Scientist: The target is a TetR/AcrR family transcriptional regulator C-terminal domain-containing protein from Roseobacteraceae.

Target sequence: MIERNCVMAPVPYDADRDLKAQLVDALEQSVIVITDKETLGLNRMVNAELLRDLDRAQAFYAELTTHNYPITQLIAGAMEAGTMRKADPSYAASQLLGLVKTFFFWPVYLLGERQDTSGIMEDCVNMFLSHYAADKEAAQ

Starting nanobody, numbered sequentially along the chain: QVQLVESGGGLVQPRGSLRLSCAASGFTFDHYLMSWYRQAPGKEREMVSTIGRYGSGTNYSDSVKGRFTISRDNAKNTVYLHMNSLKPEDTAVYYCNALNLSDNPWGQGTQVTVSS

Predicted starting complex, target first:
């Protein structure tokens, strides 16, 4: 299976490659990791405990940040390069991850359902880039 | 029929090079993340490298970083592993793997032997 090596590896922005392609590739690798069977089982166990104890949940999530996600580093690099409009990379990553998780994470996590998601990742990235691309006509 | 067929393995001297190929058929190749795994005798199968469906998002295990390069050619439905500076500890059966949310087919493997 795809192990921890993929989750923790930085994903630097490559100015010589298409931005949409890089975003899709990075997001799909993240989805594969977070929907891994062992990862889902552990996540369910931890969340069941945290839902019972708000103080503990707050302490736990204070140690987690979106800037640890590979997608945040890719977004930050694209913003520095001028390929994306400059903004808070962690905030932009949170918006994109929220959109992607709706289709690729929550159905698996809550319902055990894996669905045909052909074209959906591209749609998510297109919606994101309609807002964040430096040249909005190029994102069309 | 889903198929992944590896080729390019063989016997090679230390510090030598090999190029592995994996030809895919029976599924939409550019919808899958592609990976190489390897299994040495008596050891568990381990990830070697992965590549996203558009050819970016490459990742490598620490043991091969800097020596191996993964690439793919979506027009030819093929993923490659370029192995340089080979060591005896790289001796293993190398497996091609395709992965998306729906399925995870595997190849039958190709033997790589680096003489000691």
């Amino acid at each position: 299976m795809i192990e921890r090596n993929c989750v923790m590896a930085p994903v630097p922005y490559d100015a010589d490659r298409d931005l949409k392609a890089q975003l899709v590739d990075a997001l799909e690798q993240s989805v594969i990791v977070i929907t891994d069977k062992e990862t889902l089982g552990l996540n369910r166990m931890v969340n069941a405990e945290l839902l019972r104890d708000l103080d503990r949940a707050q302490a736990f999530y204070a140690e987690l940040t979106t800037h640890n996600y590979p997608i945040t580093q890719l977004i930050a690099g694209a913003m520095e390069a001028g390929t994306m409009r400059k903004a808070d990379p962690s905030y932009a990553a949170s918006q994109l991850l929220g959109l992607v998780k709706t289709f690729f994470f929550w159905p698996v996590y809550l319902l055990g359902e894996r669905q045909d998601t052909s074209g959906i990742m591209e749609d998510c990235v297109n919606m994101f880039l309609s807002h964040y691309a430096a040249d909005k006509e190029a994102a069309q | 029929q889903v198929q992944l067929v590896e080729s390019g393995g063989g016997l090679v001297q230390p510090r030598g090079s090999l190029r592995l190929s994996c030809a895919a058929s029976g599924f939409t190749f550019d919808h899958y993340l592609m990976s190489w795994y390897r299994q040495a005798p008596g050891k568990e199968r381990e990830m070697v490298s992965t590549i996203g469906r558009y050819g970016s998002g490459t990742n490598y295990s620490d043991s091969v970083k800097g020596r191996f390069t993964i690439s793919r050619d979506n027009a030819k439905n093929t993923v490659y592993l370029h192995m340089n500076s080979l060591k005896p500890e790289d001796t293993a059966v190398y497996y091609c793997n395709a992965l998306n949310l729906s399925d995870n087919p595997w190849g039958q493997g190709t033997q790589v032997t680096v003489s000691s």

Colleague: All structures and binding effects here are computed predictions, not measurements.

Scientist: With serine in place of the binder's Thr50, does the mutant hold onto the target as well as before?

Colleague: No, it is predicted to hold on less well. Thr50, in CDR2, rests against target Cys6. Serine keeps the hydroxyl but lacks the methyl group, which may cost that packing, although the mutant has no reliable pose to confirm it. The starting design remains the incumbent, our best so far.

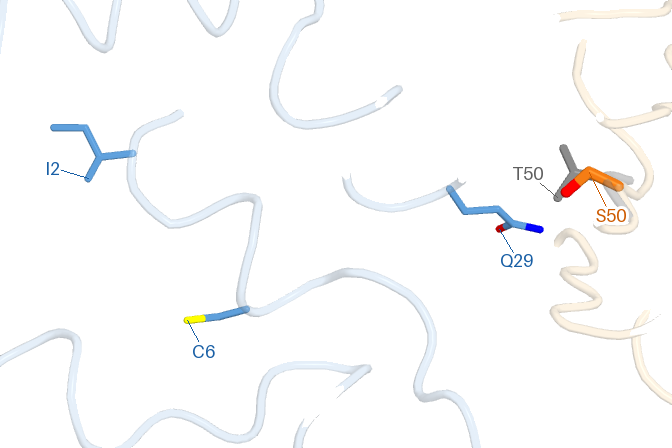
Serine in place of Thr50 near target Ile2, Cys6 and Gln29, with the old side chain gray, the new one orange and target residues blue. Throughout, dashed lines are the polar contacts of just the one model drawn; the text goes by what most predictions agree on, which may be fewer bonds.

Scientist: Do serine in place of Arg53 and arginine in place of Ser56 weaken the interaction?

Colleague: Yes, the predicted interaction weakens, so neither is kept. Binder Arg53 forms salt bridges with target Glu28 and Glu122, while Ser56 hydrogen-bonds to target Asp25. The mutant cannot be placed with confidence. An arginine elsewhere in the loop apparently does not make up for what is removed, but the two effects cannot be separated.

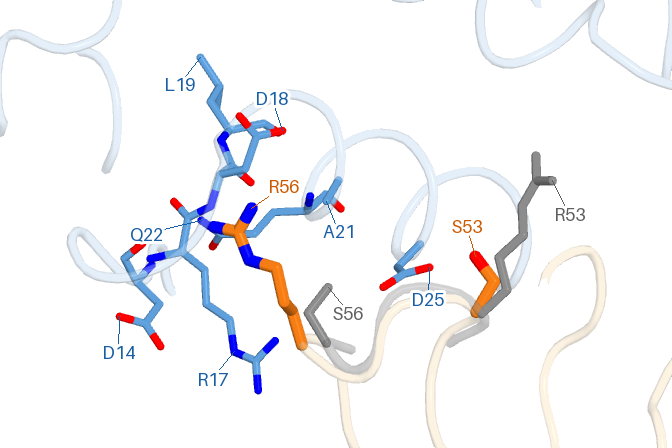
Serine in place of Arg53 and arginine in place of Ser56, laid onto the earlier pose near target Arg17, Gln22 and Asp25.

Scientist: Does methionine in place of Leu101 make binding tighter or looser?

Colleague: Neither; it is predicted to bind about as well, and leucine stays. Leu101, in CDR3, lies against target Val31 and Phe104. Methionine is similarly hydrophobic and might serve the same patch, but its contacts are uncertain.

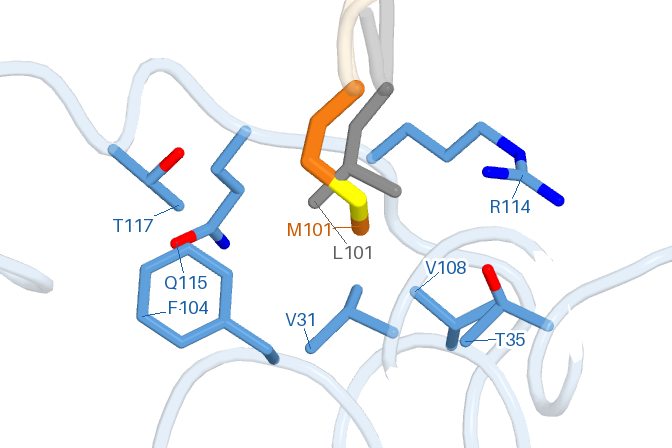
Methionine in place of Leu101, near target Val31, Phe104 and Val108.

Scientist: With threonine in place of Ser56 and tyrosine in place of Leu101, does the binder still hold on as well?

Colleague: Yes, and the prediction is that it holds even better. Thr56 keeps the hydrogen bonds to target Asp25, adds one to the backbone of Ala21, and packs against Arg17 and Gln22. Tyr101 still meets target Val31 and Phe104, now reaches Arg114 and Thr117, and makes backbone-mediated hydrogen bonds with Phe104 and Arg114. Both substitutions add packing and polar contacts, so either could be responsible. This mutant becomes the incumbent.

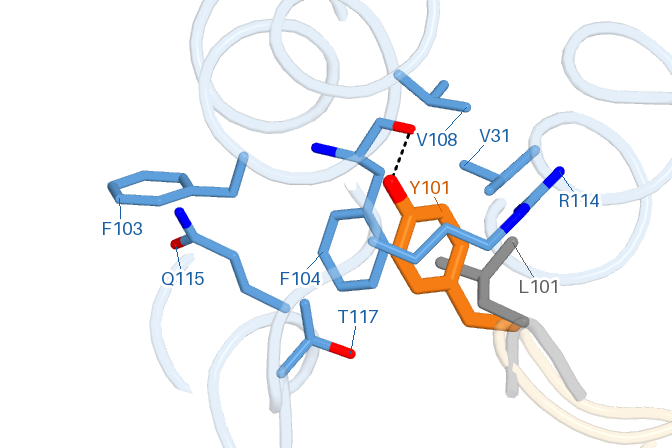
Tyrosine in place of Leu101, near target Val31, Phe104, Arg114 and Thr117.

Scientist: Do proline in place of Gly55 and lysine in place of Tyr101 weaken binding?

Colleague: Yes, predicted binding is far weaker, and both are dropped. Gly55 makes a backbone hydrogen bond with target Arg17, and proline may distort that part of CDR2. Lysine removes the aromatic ring and brings positive charge near target Arg114. With no dependable pose, either explanation remains possible.

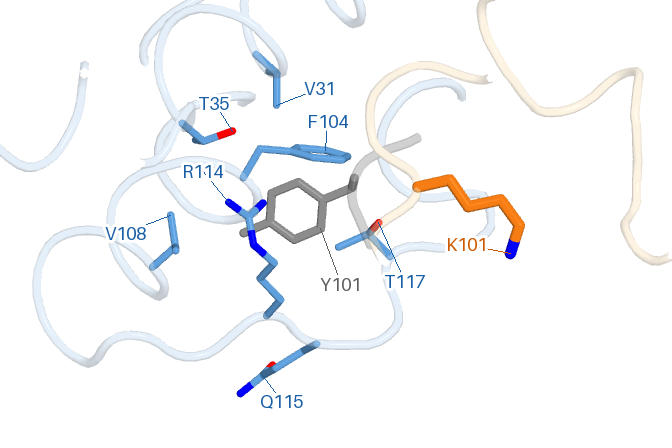
Lysine in place of Tyr101, laid onto the earlier pose near target Val31, Phe104 and Arg114.

Scientist: Does the binder keep its hold with serine in place of Arg53 alone?

Colleague: No, its modelled hold is far poorer, so arginine stays. No clear binding arrangement emerges. Serine is short and neutral, unable to form salt bridges with target Glu28 and Glu122, which suggests that this charge pairing anchors CDR2.

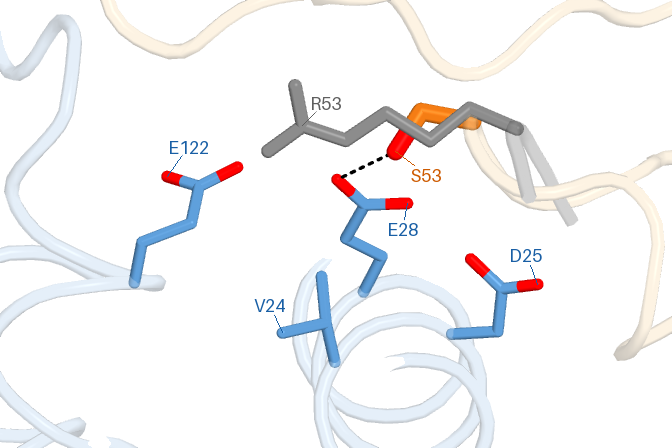
Serine in place of Arg53, near target Asp25, Glu28 and Glu122.

Scientist: With alanine in place of Tyr101, does the mutant bind more tightly or more loosely than the incumbent?

Colleague: More loosely, by prediction, so tyrosine is retained. Alanine only grazes target Thr117 and Ser118, giving up the contacts with Val31, Phe104 and Arg114. A lone methyl group seems too small to span this patch. That supports a role for Tyr101, without settling how much it adds over leucine.

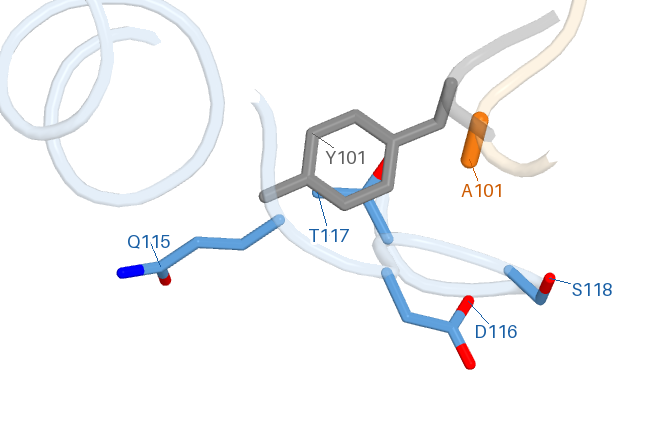
Alanine in place of Tyr101, with the old binder laid onto the new pose near target Thr117 and Ser118.

Scientist: Does glutamine in place of Leu99 weaken the interaction?

Colleague: No, the computed interaction tightens, and Gln99 joins the incumbent. This CDR3 position packs against target Ile32 both before and after, so the contacts do not explain the gain. Glutamine can pack through its methylene groups while offering a polar tip to water, which might suit this spot.

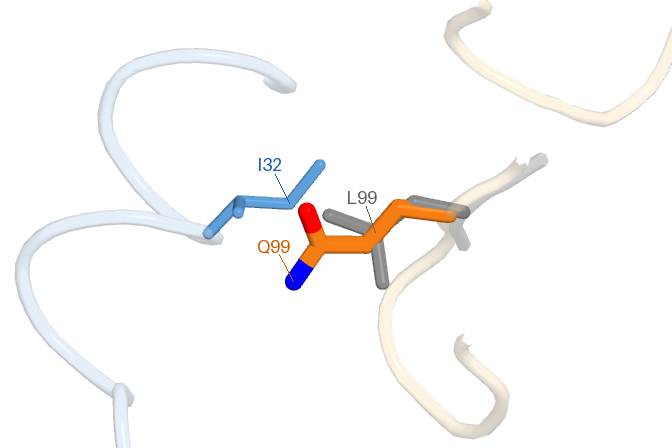
Glutamine in place of Leu99, beside target Ile32.

Scientist: With proline in place of Thr58 and aspartate in place of Tyr101, is the hold as good as before?

Colleague: No, it is expected to be weaker, and neither carries forward. Position 58 only brushes target Val11 either way. Asp101 hydrogen-bonds to target Thr117 but loses tyrosine's contacts with Val31, Phe104 and Arg114. A small charged group probably suits that partly hydrophobic surface poorly, though proline could also contribute by constraining the backbone.

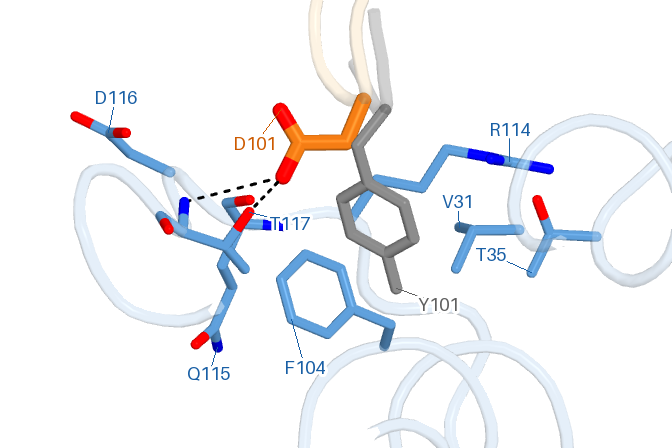
Aspartate in place of Tyr101, near target Val31, Phe104, Arg114 and Thr117.

Scientist: Does leucine in place of Ser102 weaken binding?

Colleague: No, predicted binding is essentially unaffected, so serine stays. Ser102, in CDR3, has no consistent partner here, whereas leucine leans on target Arg114. Elsewhere, the backbone hydrogen bond between binder Gly55 and target Arg17 disappears. The gain and loss may cancel, or both may be minor.

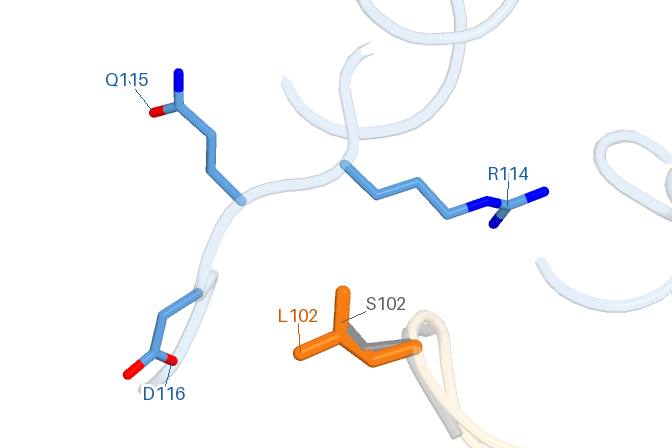
Leucine in place of Ser102, near target Arg114, Gln115 and Asp116.

Scientist: Is binding tighter or looser with isoleucine in place of Leu33?

Colleague: Tighter in the prediction, making this the new incumbent. In CDR1, Leu33 touches target Gln29 and Ile32, while isoleucine touches Glu28 and Gln29. The two side chains are the same size, but isoleucine branches closer to the backbone, and that shape may fit this stretch of target helix better.

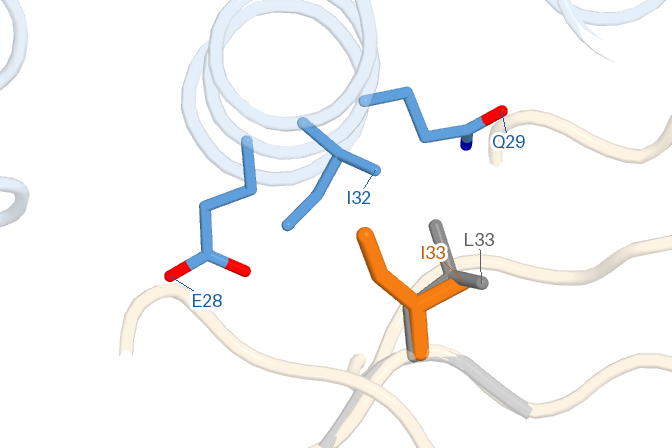
Isoleucine in place of Leu33, near target Glu28, Gln29 and Ile32.

Scientist: With aspartate in place of Thr56, does the mutant hold on as well?

Colleague: No, it is predicted to hold on far less well and is set aside. Thr56 nestles against target Arg17 and Gln22 and hydrogen-bonds to Asp25. The mutant's placement is uncertain, but exchanging a hydroxyl donor for a negative charge beside Asp25 plausibly turns attraction into repulsion.

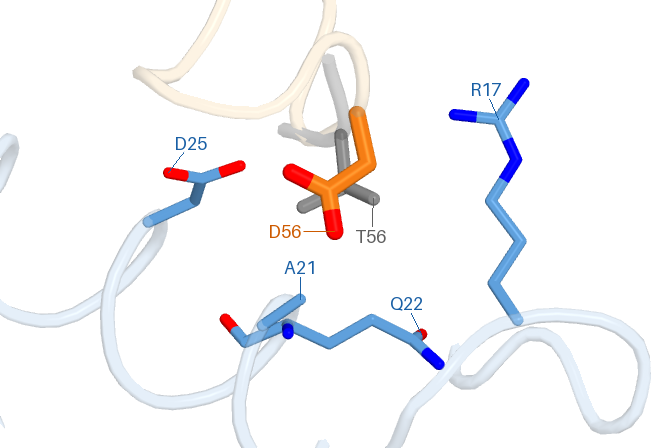
Aspartate in place of Thr56, laid onto the earlier pose near target Arg17, Gln22 and Asp25.

Scientist: Does serine in place of Asp30 weaken the interaction?

Colleague: No, the modelled strength is about the same, and the incumbent stands. Neither residue at this CDR1 position makes lasting contact with the target, which probably explains the tolerance. Binder Tyr54 gains a backbone hydrogen bond to target Arg17, without evident benefit.

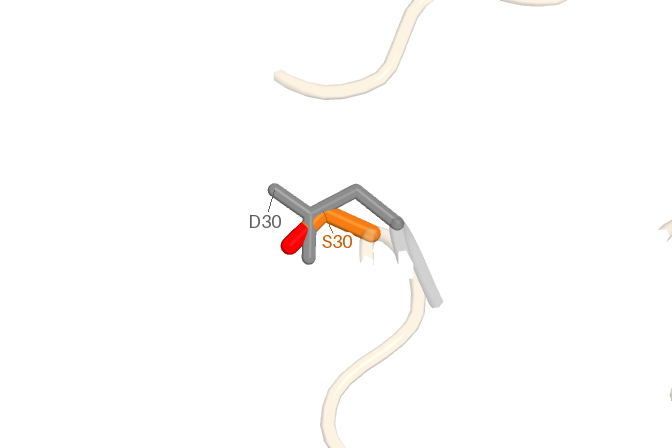
Serine in place of Asp30, with no target residue close enough to be drawn.

Scientist: Does threonine in place of Ser102 tighten or loosen binding?

Colleague: Neither; computed binding is similar, so it is not adopted. In the current incumbent, Ser102 skims target Gln115, and threonine adds only a light touch on Arg114. Binder Gly55 again loses its bond to target Arg17. Position 102 appears too peripheral for an extra methyl group to matter.

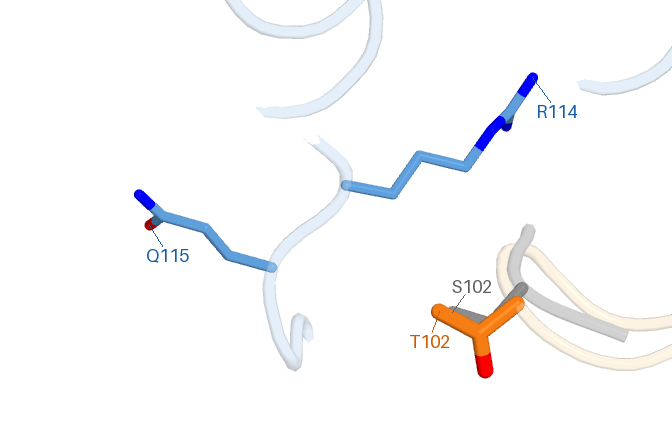
Threonine in place of Ser102, near target Arg114 and Gln115.

Scientist: With alanine in place of Gly57 and leucine in place of Ser102, does the binder hold on as well as before?

Colleague: No, its predicted hold weakens, and both are left behind. Ala57 keeps the backbone hydrogen bond to target Gln29 and adds packing against Asp25. Leu102 meets target Arg114, and binder Tyr54 gains a backbone bond to target Arg17. These added contacts do not explain a loss. Since Leu102 alone is neutral in an earlier incumbent, suspicion falls on alanine, whose methyl group may crowd or strain CDR2.

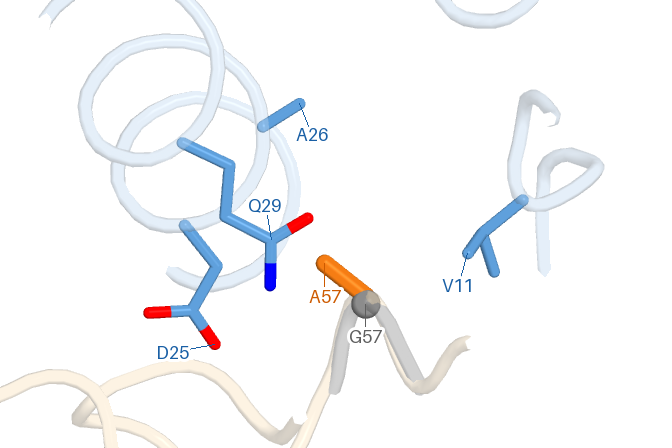
Alanine in place of Gly57, near target Asp25, Ala26 and Gln29.

Scientist: Do lysine in place of Arg53 and histidine in place of Tyr54 weaken the interaction?

Colleague: Yes, the prediction is a large loss, so the incumbent is unchanged. Arg53 pairs with target Glu28 and Glu122, while Tyr54 covers target Ala21, Val24 and Asp25 and hydrogen-bonds to Glu122. Lysine keeps the charge but lacks arginine's broad guanidinium group, and histidine has less reach than tyrosine. Either could disrupt this network, and there is no trustworthy pose to show how.

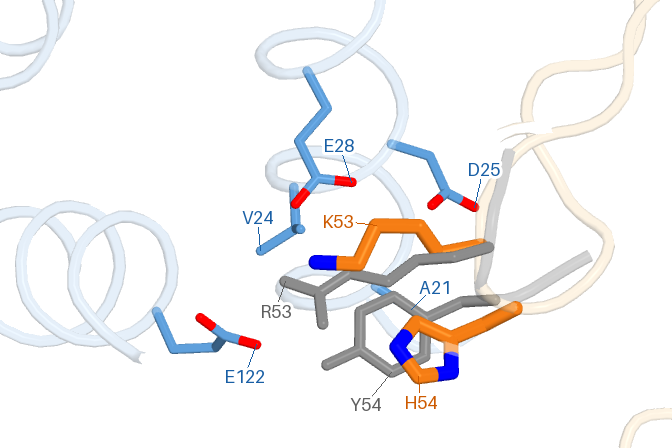
Lysine in place of Arg53 and histidine in place of Tyr54, laid onto the earlier pose near target Val24, Asp25, Glu28 and Glu122.

Scientist: With tryptophan in place of Gly55, does the mutant bind more tightly or more loosely?

Colleague: Far more loosely, according to the prediction, so glycine stays. Gly55 brings the loop's backbone close enough to hydrogen-bond with target Arg17. The mutant's contacts are unresolved, but a bulky indole may not fit there, or the turn may need backbone angles that favor glycine.

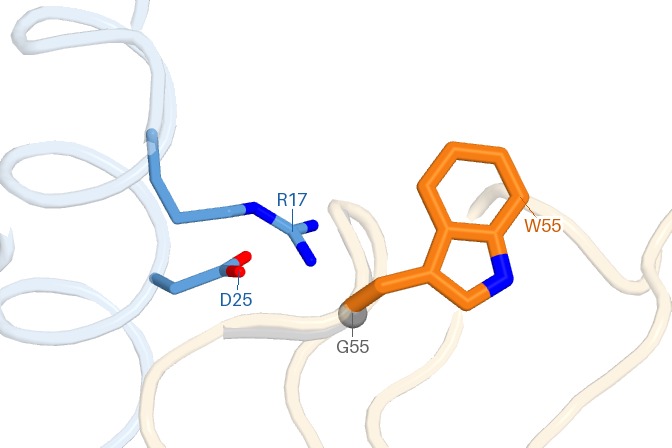
Tryptophan in place of Gly55, near target Arg17 and Asp25.

Scientist: With isoleucine in place of Thr58 and leucine in place of Ser102, does it still hold on as well?

Colleague: Yes, about as well in the prediction, and neither is adopted. Ile58, like threonine, hardly reaches target Val11. Leu102 lies against target Arg114, Gln115 and Asp116, while binder Tyr54 and Gly55 gain backbone hydrogen bonds to target Arg17 and Asp25, respectively. Extra contacts again bring no clear advantage.

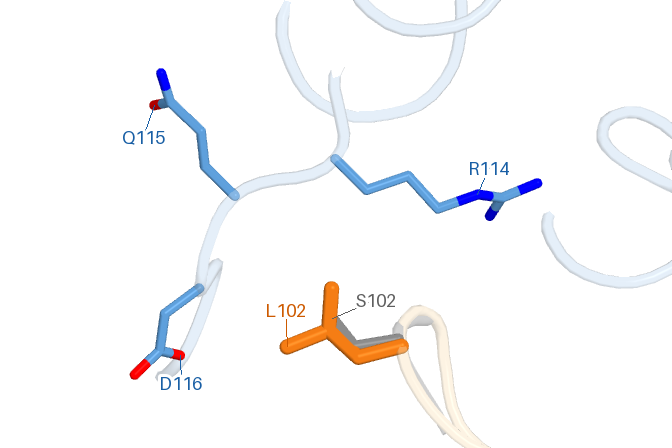
Leucine in place of Ser102, beside target Arg114, Gln115 and Asp116.

Scientist: Which design is best overall?

Colleague: The incumbent, with isoleucine in place of Leu33, threonine in place of Ser56, glutamine in place of Leu99 and tyrosine in place of Leu101. It is predicted to bind far better than the starting nanobody, with moderate confidence in the modelled interface.

Its sequence is: QVQLVESGGGLVQPRGSLRLSCAASGFTFDHYIMSWYRQAPGKEREMVSTIGRYGTGTNYSDSVKGRFTISRDNAKNTVYLHMNSLKPEDTAVYYCNAQNYSDNPWGQGTQVTVSS

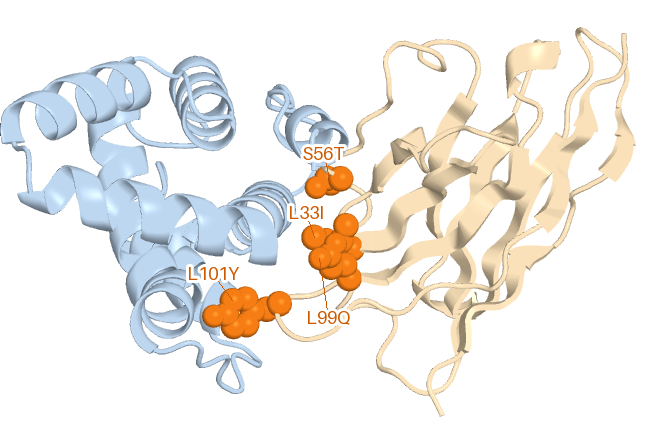
The whole final complex, with the target pale blue, the binder pale orange and the side chains that differ from the start as orange spheres.

Scientist: What does this target want from a binder?

Colleague: The predictions favor a CDR2 matched to the target's acidic Asp25, Glu28 and Glu122. On the binder, that means arginine at 53 for salt bridges and a small hydroxyl side chain at 56. Tyrosine at 54 supplies packing and hydrogen bonds, though its contribution is not isolated. Glycine is favored at 55 and probably at 57.

In CDR3, they favor a large, uncharged side chain at 101 against target Val31 and Phe104, with tyrosine also reaching Arg114 and Thr117. Binder Ile33 and Gln99 are preferred over leucines along the target helix from Glu28 to Ile32.

The substitutions tried at binder positions 30, 58 and 102 offer no predicted gain. The predictions argue against removing Arg53, adding bulk at 55, putting negative charge at 56 or shrinking 101 to alanine, and, less certainly, against a charge at 101.